A protein surface built from helices offers a binder few free backbone groups, so recognition depends largely on side chains. When greasy and charged side chains lie close together, the binder has to shield the former from water while leaving the latter solvated or suitably paired. This is the problem posed by our target, Cmr5, a CRISPR type III-B/RAMP module-associated protein from the Terrabacteria group.

Target sequence: MASRQRTLEQERGNHAWQKVSDIQDKSFRTEYRALVRKLPSHIMLTGLGQTLAFLQAKAGSGSNEHHALERHLSEWVVQELTGKALKESGYSSLLLWILNAQRTTDDYRRATSETLAYVAWLKRFAEALIPENSL

The binder is a nanobody with three variable loops, CDR1, CDR2 and CDR3.

Starting sequence: QVQLVESGGGLVQAGGSLRLSCAASGFTALFVAIWWYRQAPGKEREWVAAINLNLGKTWYADSVKGRFTISRDNAKNTVYLQMNSLKPEDTAVYYCNVKLFDLDDPPRDYWGQGTQVTVSA

Folding the sequences together gives this model.
Amino acid sequence: MASRQRTLEQERGNHAWQKVSDIQDKSFRTEYRALVRKLPSHIMLTGLGQTLAFLQAKAGSGSNEHHALERHLSEWVVQELTGKALKESGYSSLLLWILNAQRTTDDYRRATSETLAYVAWLKRFAEALIPENSL
Amino acid sequence: QVQLVESGGGLVQAGGSLRLSCAASGFTALFVAIWWYRQAPGKEREWVAAINLNLGKTWYADSVKGRFTISRDNAKNTVYLQMNSLKPEDTAVYYCNVKLFDLDDPPRDYWGQGTQVTVSA
Repeated sequence: MASRQRTLEQERGNHAWQKVSDIQDKSFRTEYRALVRKLPSHIMLTGLGQTLAFLQAKAGSGSNEHHALERHLSEWVVQELTGKALKESGYSSLLLWILNAQRTTDDYRRATSETLAYVAWLKRFAEALIPENSL
Repeated sequence: QVQLVESGGGLVQAGGSLRLSCAASGFTALFVAIWWYRQAPGKEREWVAAINLNLGKTWYADSVKGRFTISRDNAKNTVYLQMNSLKPEDTAVYYCNVKLFDLDDPPRDYWGQGTQVTVSA
């Protein structure tokens, strides 16, 4: 049988799994679940830049679901686009990366595609690992 | 076909211990989690403990932290729930649940038949 190599999809999933698992202990876990379920539509309707700005504005300076999701996206996506961990990339967020004047249309498209692929795993794991309130 | 078989339930005095087993087979997925749930008479089903089989990470409901430990046998498709310092409030049917995640399918979950745990005062 041919051997398999780890794939980008497995790496996305591993990162998303860790982040959603960390949310299970947070008071805002239900809100995070709801937010991540809406995010793909928000990106598709308003674009990545508007979506990231929305998350940052709603996060404010607090510890909440908007902040957590913004951090999860920035950490993974900037790493994939730059090959460097977020803190070593020269950018503090994905929003700042896409707003850089040197970004091309292709850069924006790649950032959007990667964000959507990663959010798909966050959504899958949030729906399964963060239970709705008892019914 | 996915199969989940719980075992190890029974009657035990308060303060005692039991070890539940969940034998899980018949699945392939990129990510697999095993959950233990319980349901007492007249109450809704509640989660108790879970393990991510890919990462080995475990987590517990507050009501059982420090008393229950979830583990697995590295060589087998079996997950264990070690229940120590049992209380009458732990009386319930305990269910094993497998959550499967893949690229092309929606998340799927499967339930075992349950095993009764009764803790006498």

All structures and outcomes here are computed predictions rather than measurements, and real binding may differ. Residues are numbered sequentially along each chain, without an antibody numbering scheme. Each candidate is made from the current lead and compared with it. The first lead is the starting design, which has no reliably predicted position on the target.

## Candidate 1: F31G and F101S

With F31G in CDR1 and F101S in CDR3, predicted binding is reduced. Neither this candidate nor the starting design can be placed with confidence, so contacts cannot explain the difference. Removing two phenyl rings plausibly leaves less hydrophobic surface to bury. The starting design remains the lead.

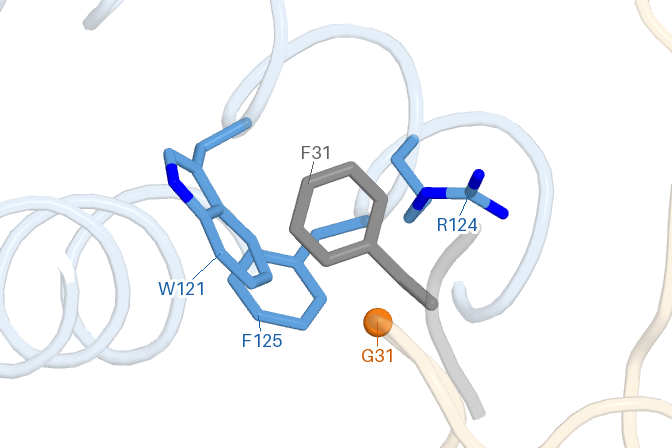
F31G, with the old binder laid onto the new pose, showing the old side chain in gray, the new in orange, and target Trp121, Arg124 and Phe125 in blue. These views use one predicted model apiece and draw its polar contacts as dashes; the text counts only contacts that most of the models share.

## Candidate 2: D102G

D102G, in CDR3, gives a better predicted binder and becomes the current lead. The nanobody now takes up a defined position, with the backbone of its Gly102 hydrogen-bonded to target Arg124. Aspartate might seem the natural partner for arginine, but this bond needs no side chain. The mutation may let the loop adopt a shape that aspartate disfavors.

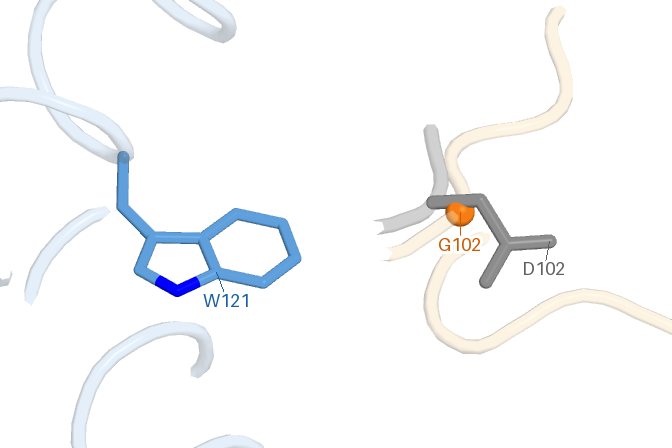
D102G beside target Trp121.

## Candidate 3: F31V

The modelled interface deteriorates sharply with F31V in CDR1. In the lead, binder Phe31 lies against target Gln10, Gly13, Asn14, Trp121 and Phe125; with valine, no dependable binding geometry emerges. A glycine in a helix leaves a hollow that a ring can occupy, and valine, although hydrophobic, is probably too short to fill it. Phe31 stays.

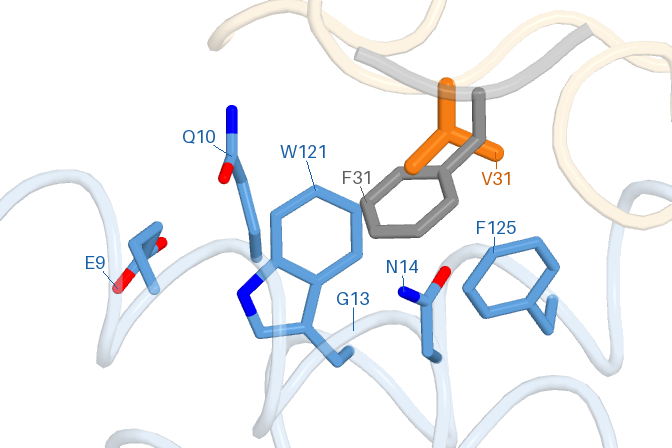
F31V among target Glu9, Gln10, Gly13, Asn14, Trp121 and Phe125.

## Candidate 4: L55I and F101Y

Combining L55I in CDR2 with F101Y in CDR3 greatly reduces predicted binding, and the placement becomes uncertain. In the lead, binder Leu55 rests on target Trp17, while binder Phe101 meets target Trp17, Arg124, Phe125 and Ala128. Tyrosine may bury a hydroxyl without a partner, or isoleucine's branching may spoil the fit. Both look conservative, and their effects cannot be separated.

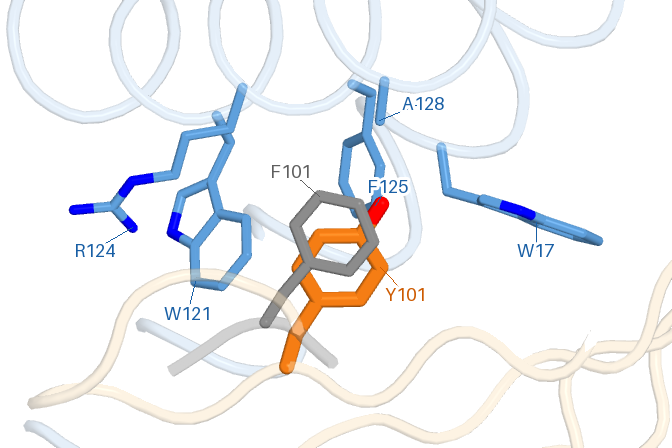
F101Y with target Trp17, Trp121, Arg124, Phe125 and Ala128.

## Candidate 5: V32E

V32E, in CDR1, makes a much poorer predicted binder. Binder Val32 only grazes target Trp17, so lost contact hardly explains why the complex is no longer well defined. One possibility is that valine supports the loop that presents neighboring Phe31, and a longer, charged side chain disturbs it.

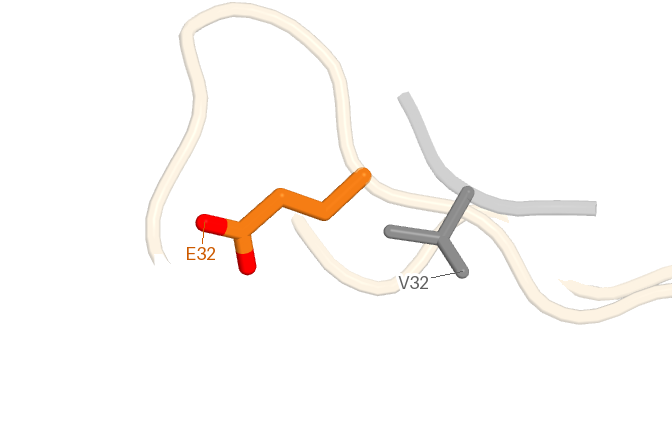
V32E, with no target residue close enough to be drawn.

## Candidate 6: A33L and N54Y

Predicted binding falls steeply when A33L in CDR1 accompanies N54Y in CDR2. In the lead, binder Ala33 sits against target Trp17, and binder Asn54 just brushes target Asn14. The candidate has no trustworthy placement. Both mutations add bulk, so crowding is a reasonable inference, though either could be responsible.

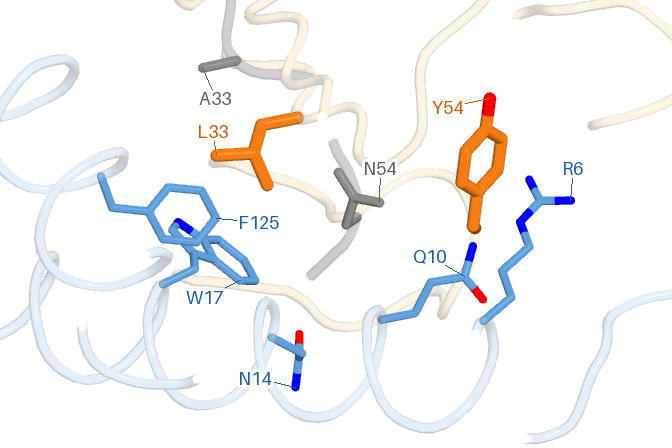
A33L and N54Y with target Arg6, Gln10, Asn14, Trp17 and Phe125.

## Candidate 7: W59H and P107D

With W59H in CDR2 and P107D in CDR3, the modelled interface improves greatly, and both mutations enter the current lead. Binder Trp59 lay against target Trp17, Ser21, Gln24 and Leu129. The smaller, more polar histidine keeps contact with target Gln24 and hydrogen-bonds to both Gln24 and Asp25. Binder Pro107 had no consistent partner, whereas Asp107 lies against target Arg124 and forms a salt bridge with it.

Elsewhere, binder Asn52 trades a hydrogen bond to target Trp17 for one to Gln24, and binder Asp104 gains a salt bridge to target Arg6. Better polar pairing around the hydrophobic center probably underlies the gain, but neither mutation can take the credit alone.

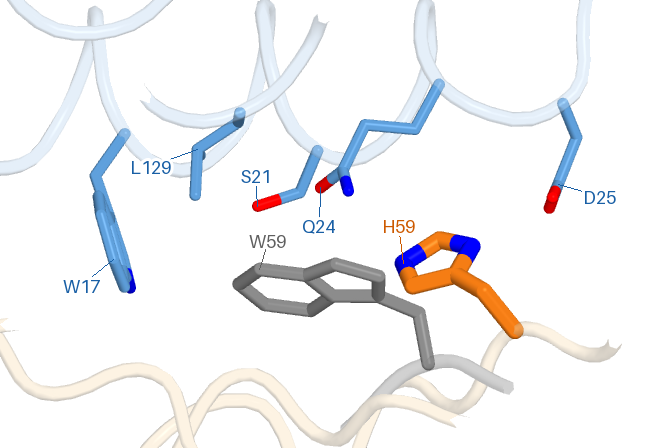
W59H with target Trp17, Ser21, Gln24, Asp25 and Leu129.

## Candidate 8: L103W

L103W, in CDR3, strongly reduces predicted binding. Binder Leu103 fits among target Arg6, Glu9, Gln10 and Trp121, a reminder that long polar side chains also offer nonpolar stems. Tryptophan keeps the other contacts but loses Arg6, and the salt bridge from binder Asp104 to that arginine also disappears. The large indole may displace this stretch of the loop.

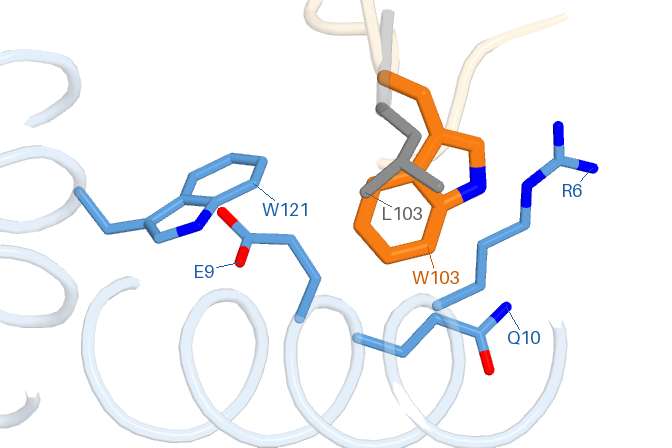
L103W among target Arg6, Glu9, Gln10 and Trp121.

## Candidate 9: V32K and A33L

The CDR1 pair V32K and A33L yields a far poorer predicted binder. Binder Lys32, like valine, hardly reaches target Trp17, while binder Leu33 keeps Trp17 and adds target Leu129. Farther away, however, binder Asn52 loses its hydrogen bond to target Gln24, Asp104 its salt bridge to target Arg6, and Asp107 its packing against target Arg124. Extra bulk in one loop may shift the others out of register.

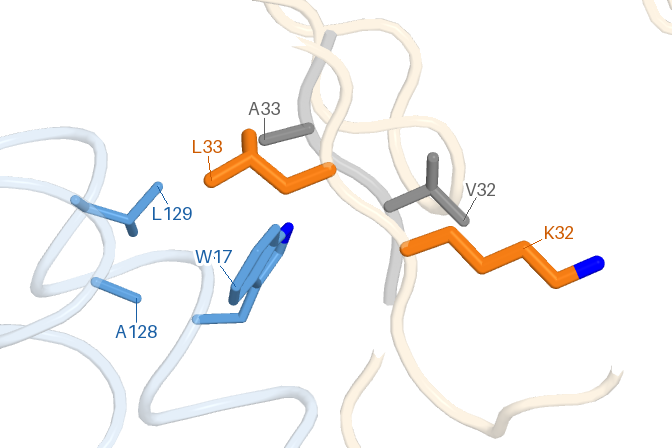
V32K and A33L with target Trp17, Ala128 and Leu129.

## Candidate 10: V32Y and N52H

When V32Y in CDR1 is paired with N52H in CDR2, predicted binding is greatly reduced and the binder's position is unresolved. In the lead, binder Asn52 contacts target Trp17 and hydrogen-bonds to target Ser21 and Gln24. Histidine may not reproduce that geometry. However, replacing binder Val32 has already proved costly by itself, so the tyrosine could equally be the cause.

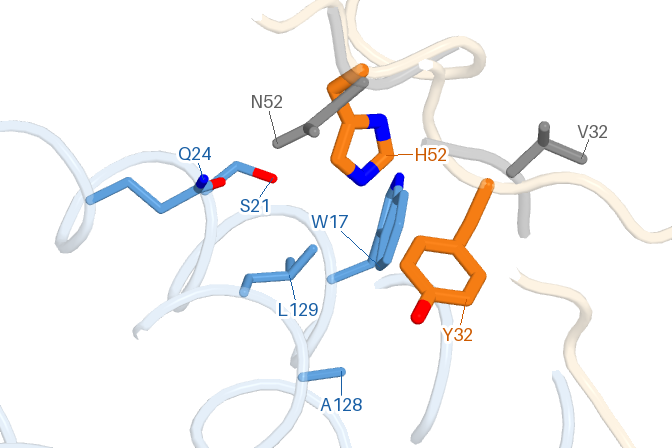
V32Y and N52H laid onto the earlier design's pose, with target Trp17, Ser21, Gln24, Ala128 and Leu129.

## Candidate 11: L53V and D105L

L53V in CDR2 plus D105L in CDR3 makes the modelled interface deteriorate severely, leaving no convincing arrangement of the complex. Binder Leu53 has only marginal contact with target Trp17, as does binder Asp105 with target Arg124. These contacts do not explain the result, and an effect on loop shape is only a guess.

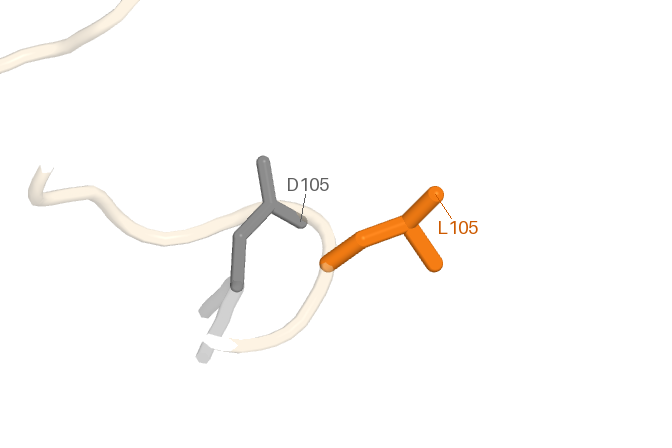
D105L laid onto the earlier design's pose, with no target residue near enough to be drawn.

## Candidate 12: A33V and N52W

Predicted binding is improved by A33V in CDR1 together with N52W in CDR2, and this candidate becomes the current lead. Binder Val33 keeps target Trp17 and reaches Leu129. Binder Trp52 gives up asparagine's hydrogen bonds and spreads over target Trp17, Val20, Ser21 and Leu129.

Binder Lys99 now meets target Leu129 too. Binder His59 exchanges its hydrogen bond to target Gln24 for one to the Ser21 backbone, and settles against Asp25. Covering more hydrophobic surface seems to outweigh the lost polar bonds, although each mutation's share is unknown.

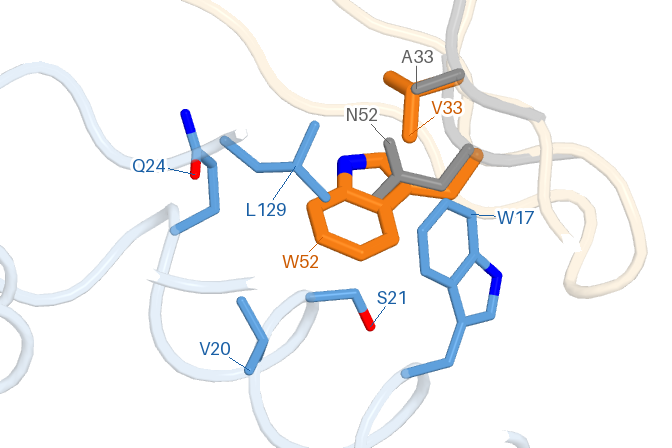
A33V and N52W with target Trp17, Val20, Ser21, Gln24 and Leu129.

## Candidate 13: K57I

K57I, in CDR2, produces a much poorer predicted binder that cannot be placed reliably. Binder Lys57 hydrogen-bonds to target Ser21 and forms a salt bridge with target Asp22. Isoleucine can do neither, which suggests that this polar edge calls for lysine's reach and charge.

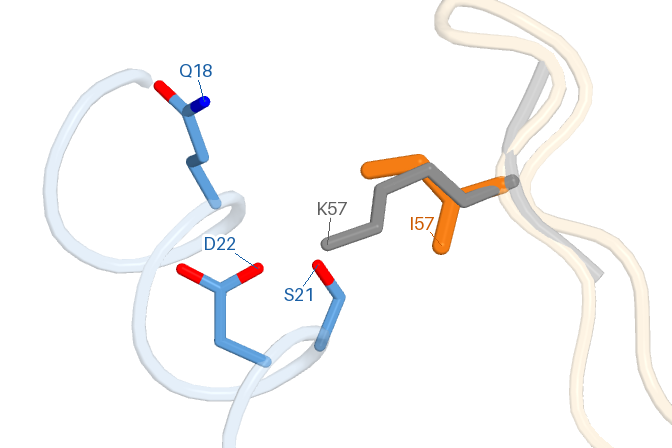
K57I laid onto the earlier design's pose, with target Gln18, Ser21 and Asp22.

## Candidate 14: V32F and L103F

With V32F in CDR1 and L103F in CDR3, predicted binding drops sharply, and the binding geometry becomes doubtful. One ring replaces a valine that scarcely meets target Trp17; the other replaces the leucine nestled among target Arg6, Glu9, Gln10 and Trp121. Earlier candidates suggest that neither position welcomes extra bulk, so both may contribute.

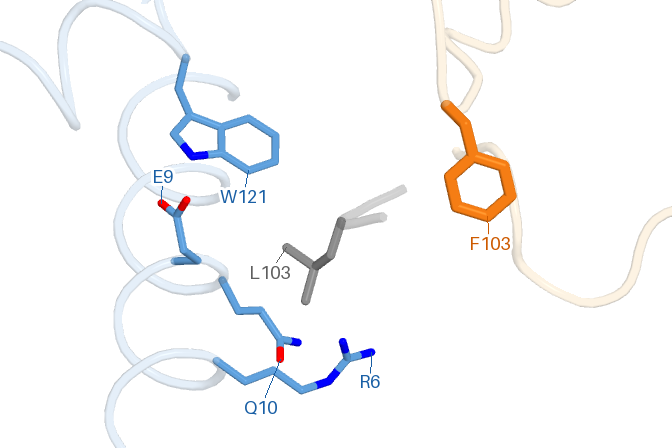
L103F laid onto the earlier design's pose, with target Arg6, Glu9, Gln10 and Trp121.

## Candidate 15: F101Y and L103E

The modelled interface deteriorates greatly under the CDR3 mutations F101Y and L103E, and no clear binding mode remains. Binder Phe101 faces a nonpolar patch of target Trp17, Phe125, Ala128 and Leu129, where a hydroxyl may be costly to bury. Glutamate in place of binder Leu103 would bring negative charge near target Glu9. Tyrosine has now appeared in two unfavorable pairs, which is suggestive but does not isolate it.

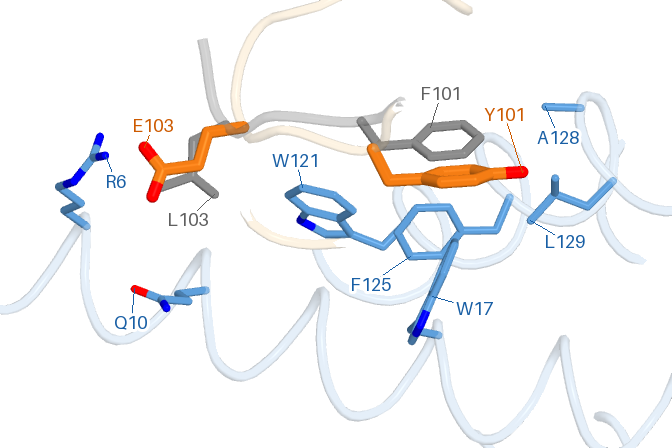
F101Y and L103E laid onto the earlier design's pose, with target Arg6, Gln10, Trp17, Trp121, Phe125, Ala128 and Leu129.

## Candidate 16: G102R

G102R, in CDR3, reduces predicted binding by a large margin. The backbone hydrogen bond to target Arg124 survives, while binder Trp52 gains contact with target Gln24 and binder His59 loses its packing against target Asp25. These small shifts explain little. Repulsion between the new arginine and target Arg124 is a plausible cause.

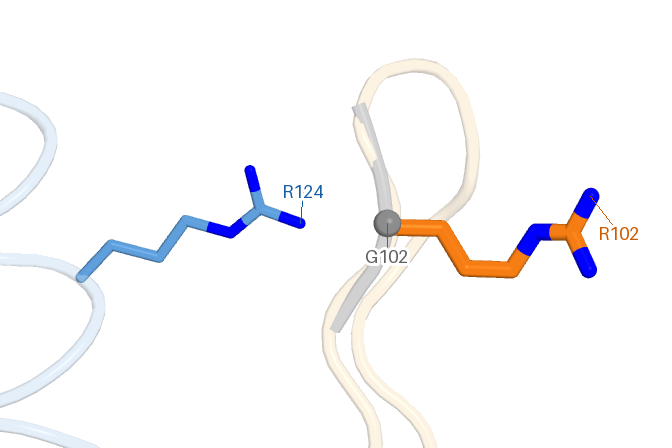
G102R beside target Arg124.

## Candidate 17: G102E and D104E

Predicted binding is essentially unchanged by G102E and D104E in CDR3, so the current lead is retained. Binder Glu102 preserves the backbone bond to target Arg124, and binder Asp105 gains a backbone bond to the same residue. Binder Glu104 only skims target Arg6, without aspartate's salt bridge. Gains and losses may cancel, but position 102 evidently can carry a side chain, even an acidic one, in this setting.

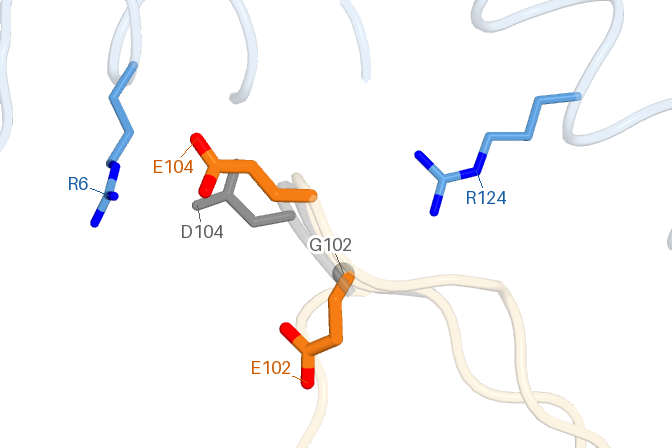
G102E and D104E with target Arg6 and Arg124.

## Candidate 18: F31S and G102A

F31S in CDR1 with G102A in CDR3 gives a far poorer predicted binder, whose position on the target is uncertain. Binder Phe31 lies among target Gly13, Asn14, Trp17, Trp121 and Phe125, a surface that small, polar serine is unlikely to cover. Alanine could in principle keep the backbone bond to target Arg124. Given F31V, losing the ring is the likelier cause, though this pair does not prove it.

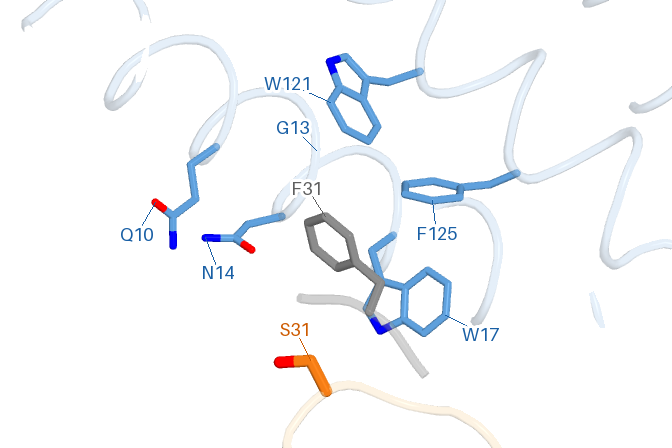
F31S laid onto the earlier design's pose, with target Gln10, Gly13, Asn14, Trp17, Trp121 and Phe125.

## What the target asks of a binder

The best design is candidate 12, which carries A33V, N52W, W59H, D102G and P107D. It is a far better predicted binder than the starting design, although confidence in its modelled interface is only moderate.

Final sequence: QVQLVESGGGLVQAGGSLRLSCAASGFTALFVVIWWYRQAPGKEREWVAAIWLNLGKTHYADSVKGRFTISRDNAKNTVYLQMNSLKPEDTAVYYCNVKLFGLDDPDRDYWGQGTQVTVSA

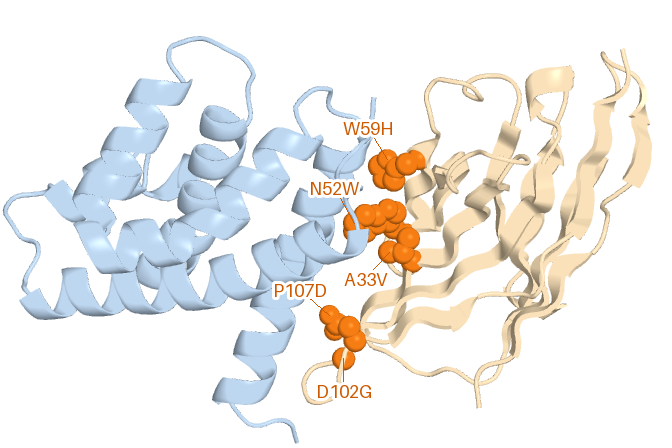
The whole final complex, with the target in pale blue, the binder in pale orange and side chains that differ from the start as orange spheres.

The predictions favor a close-fitting hydrophobic cover over target Trp17, Trp121, Phe125 and Leu129. The binder supplies it through phenylalanines at 31 and 101, valine at 33 together with tryptophan at 52, and leucine at 103. Single mutations support Phe31 and Leu103 directly, whereas evidence for the others comes from pairs.

Around that center, the predictions favor complementary polar groups: binder Lys57 for target Ser21 and Asp22, binder His59 for target Asp25 and the Ser21 backbone, and binder Asp107 for target Arg124. Binder Asp104 pairs with target Arg6, though that bridge appears replaceable. Binder position 102 bonds through its backbone, and glycine serves well there.

The changes to avoid, on these predictions, are shrinking binder Phe31, enlarging Val32 or Leu103, making position 57 hydrophobic and placing arginine at 102. Leucine at 33 and tyrosine at 101 are also suspect, although neither is tested alone.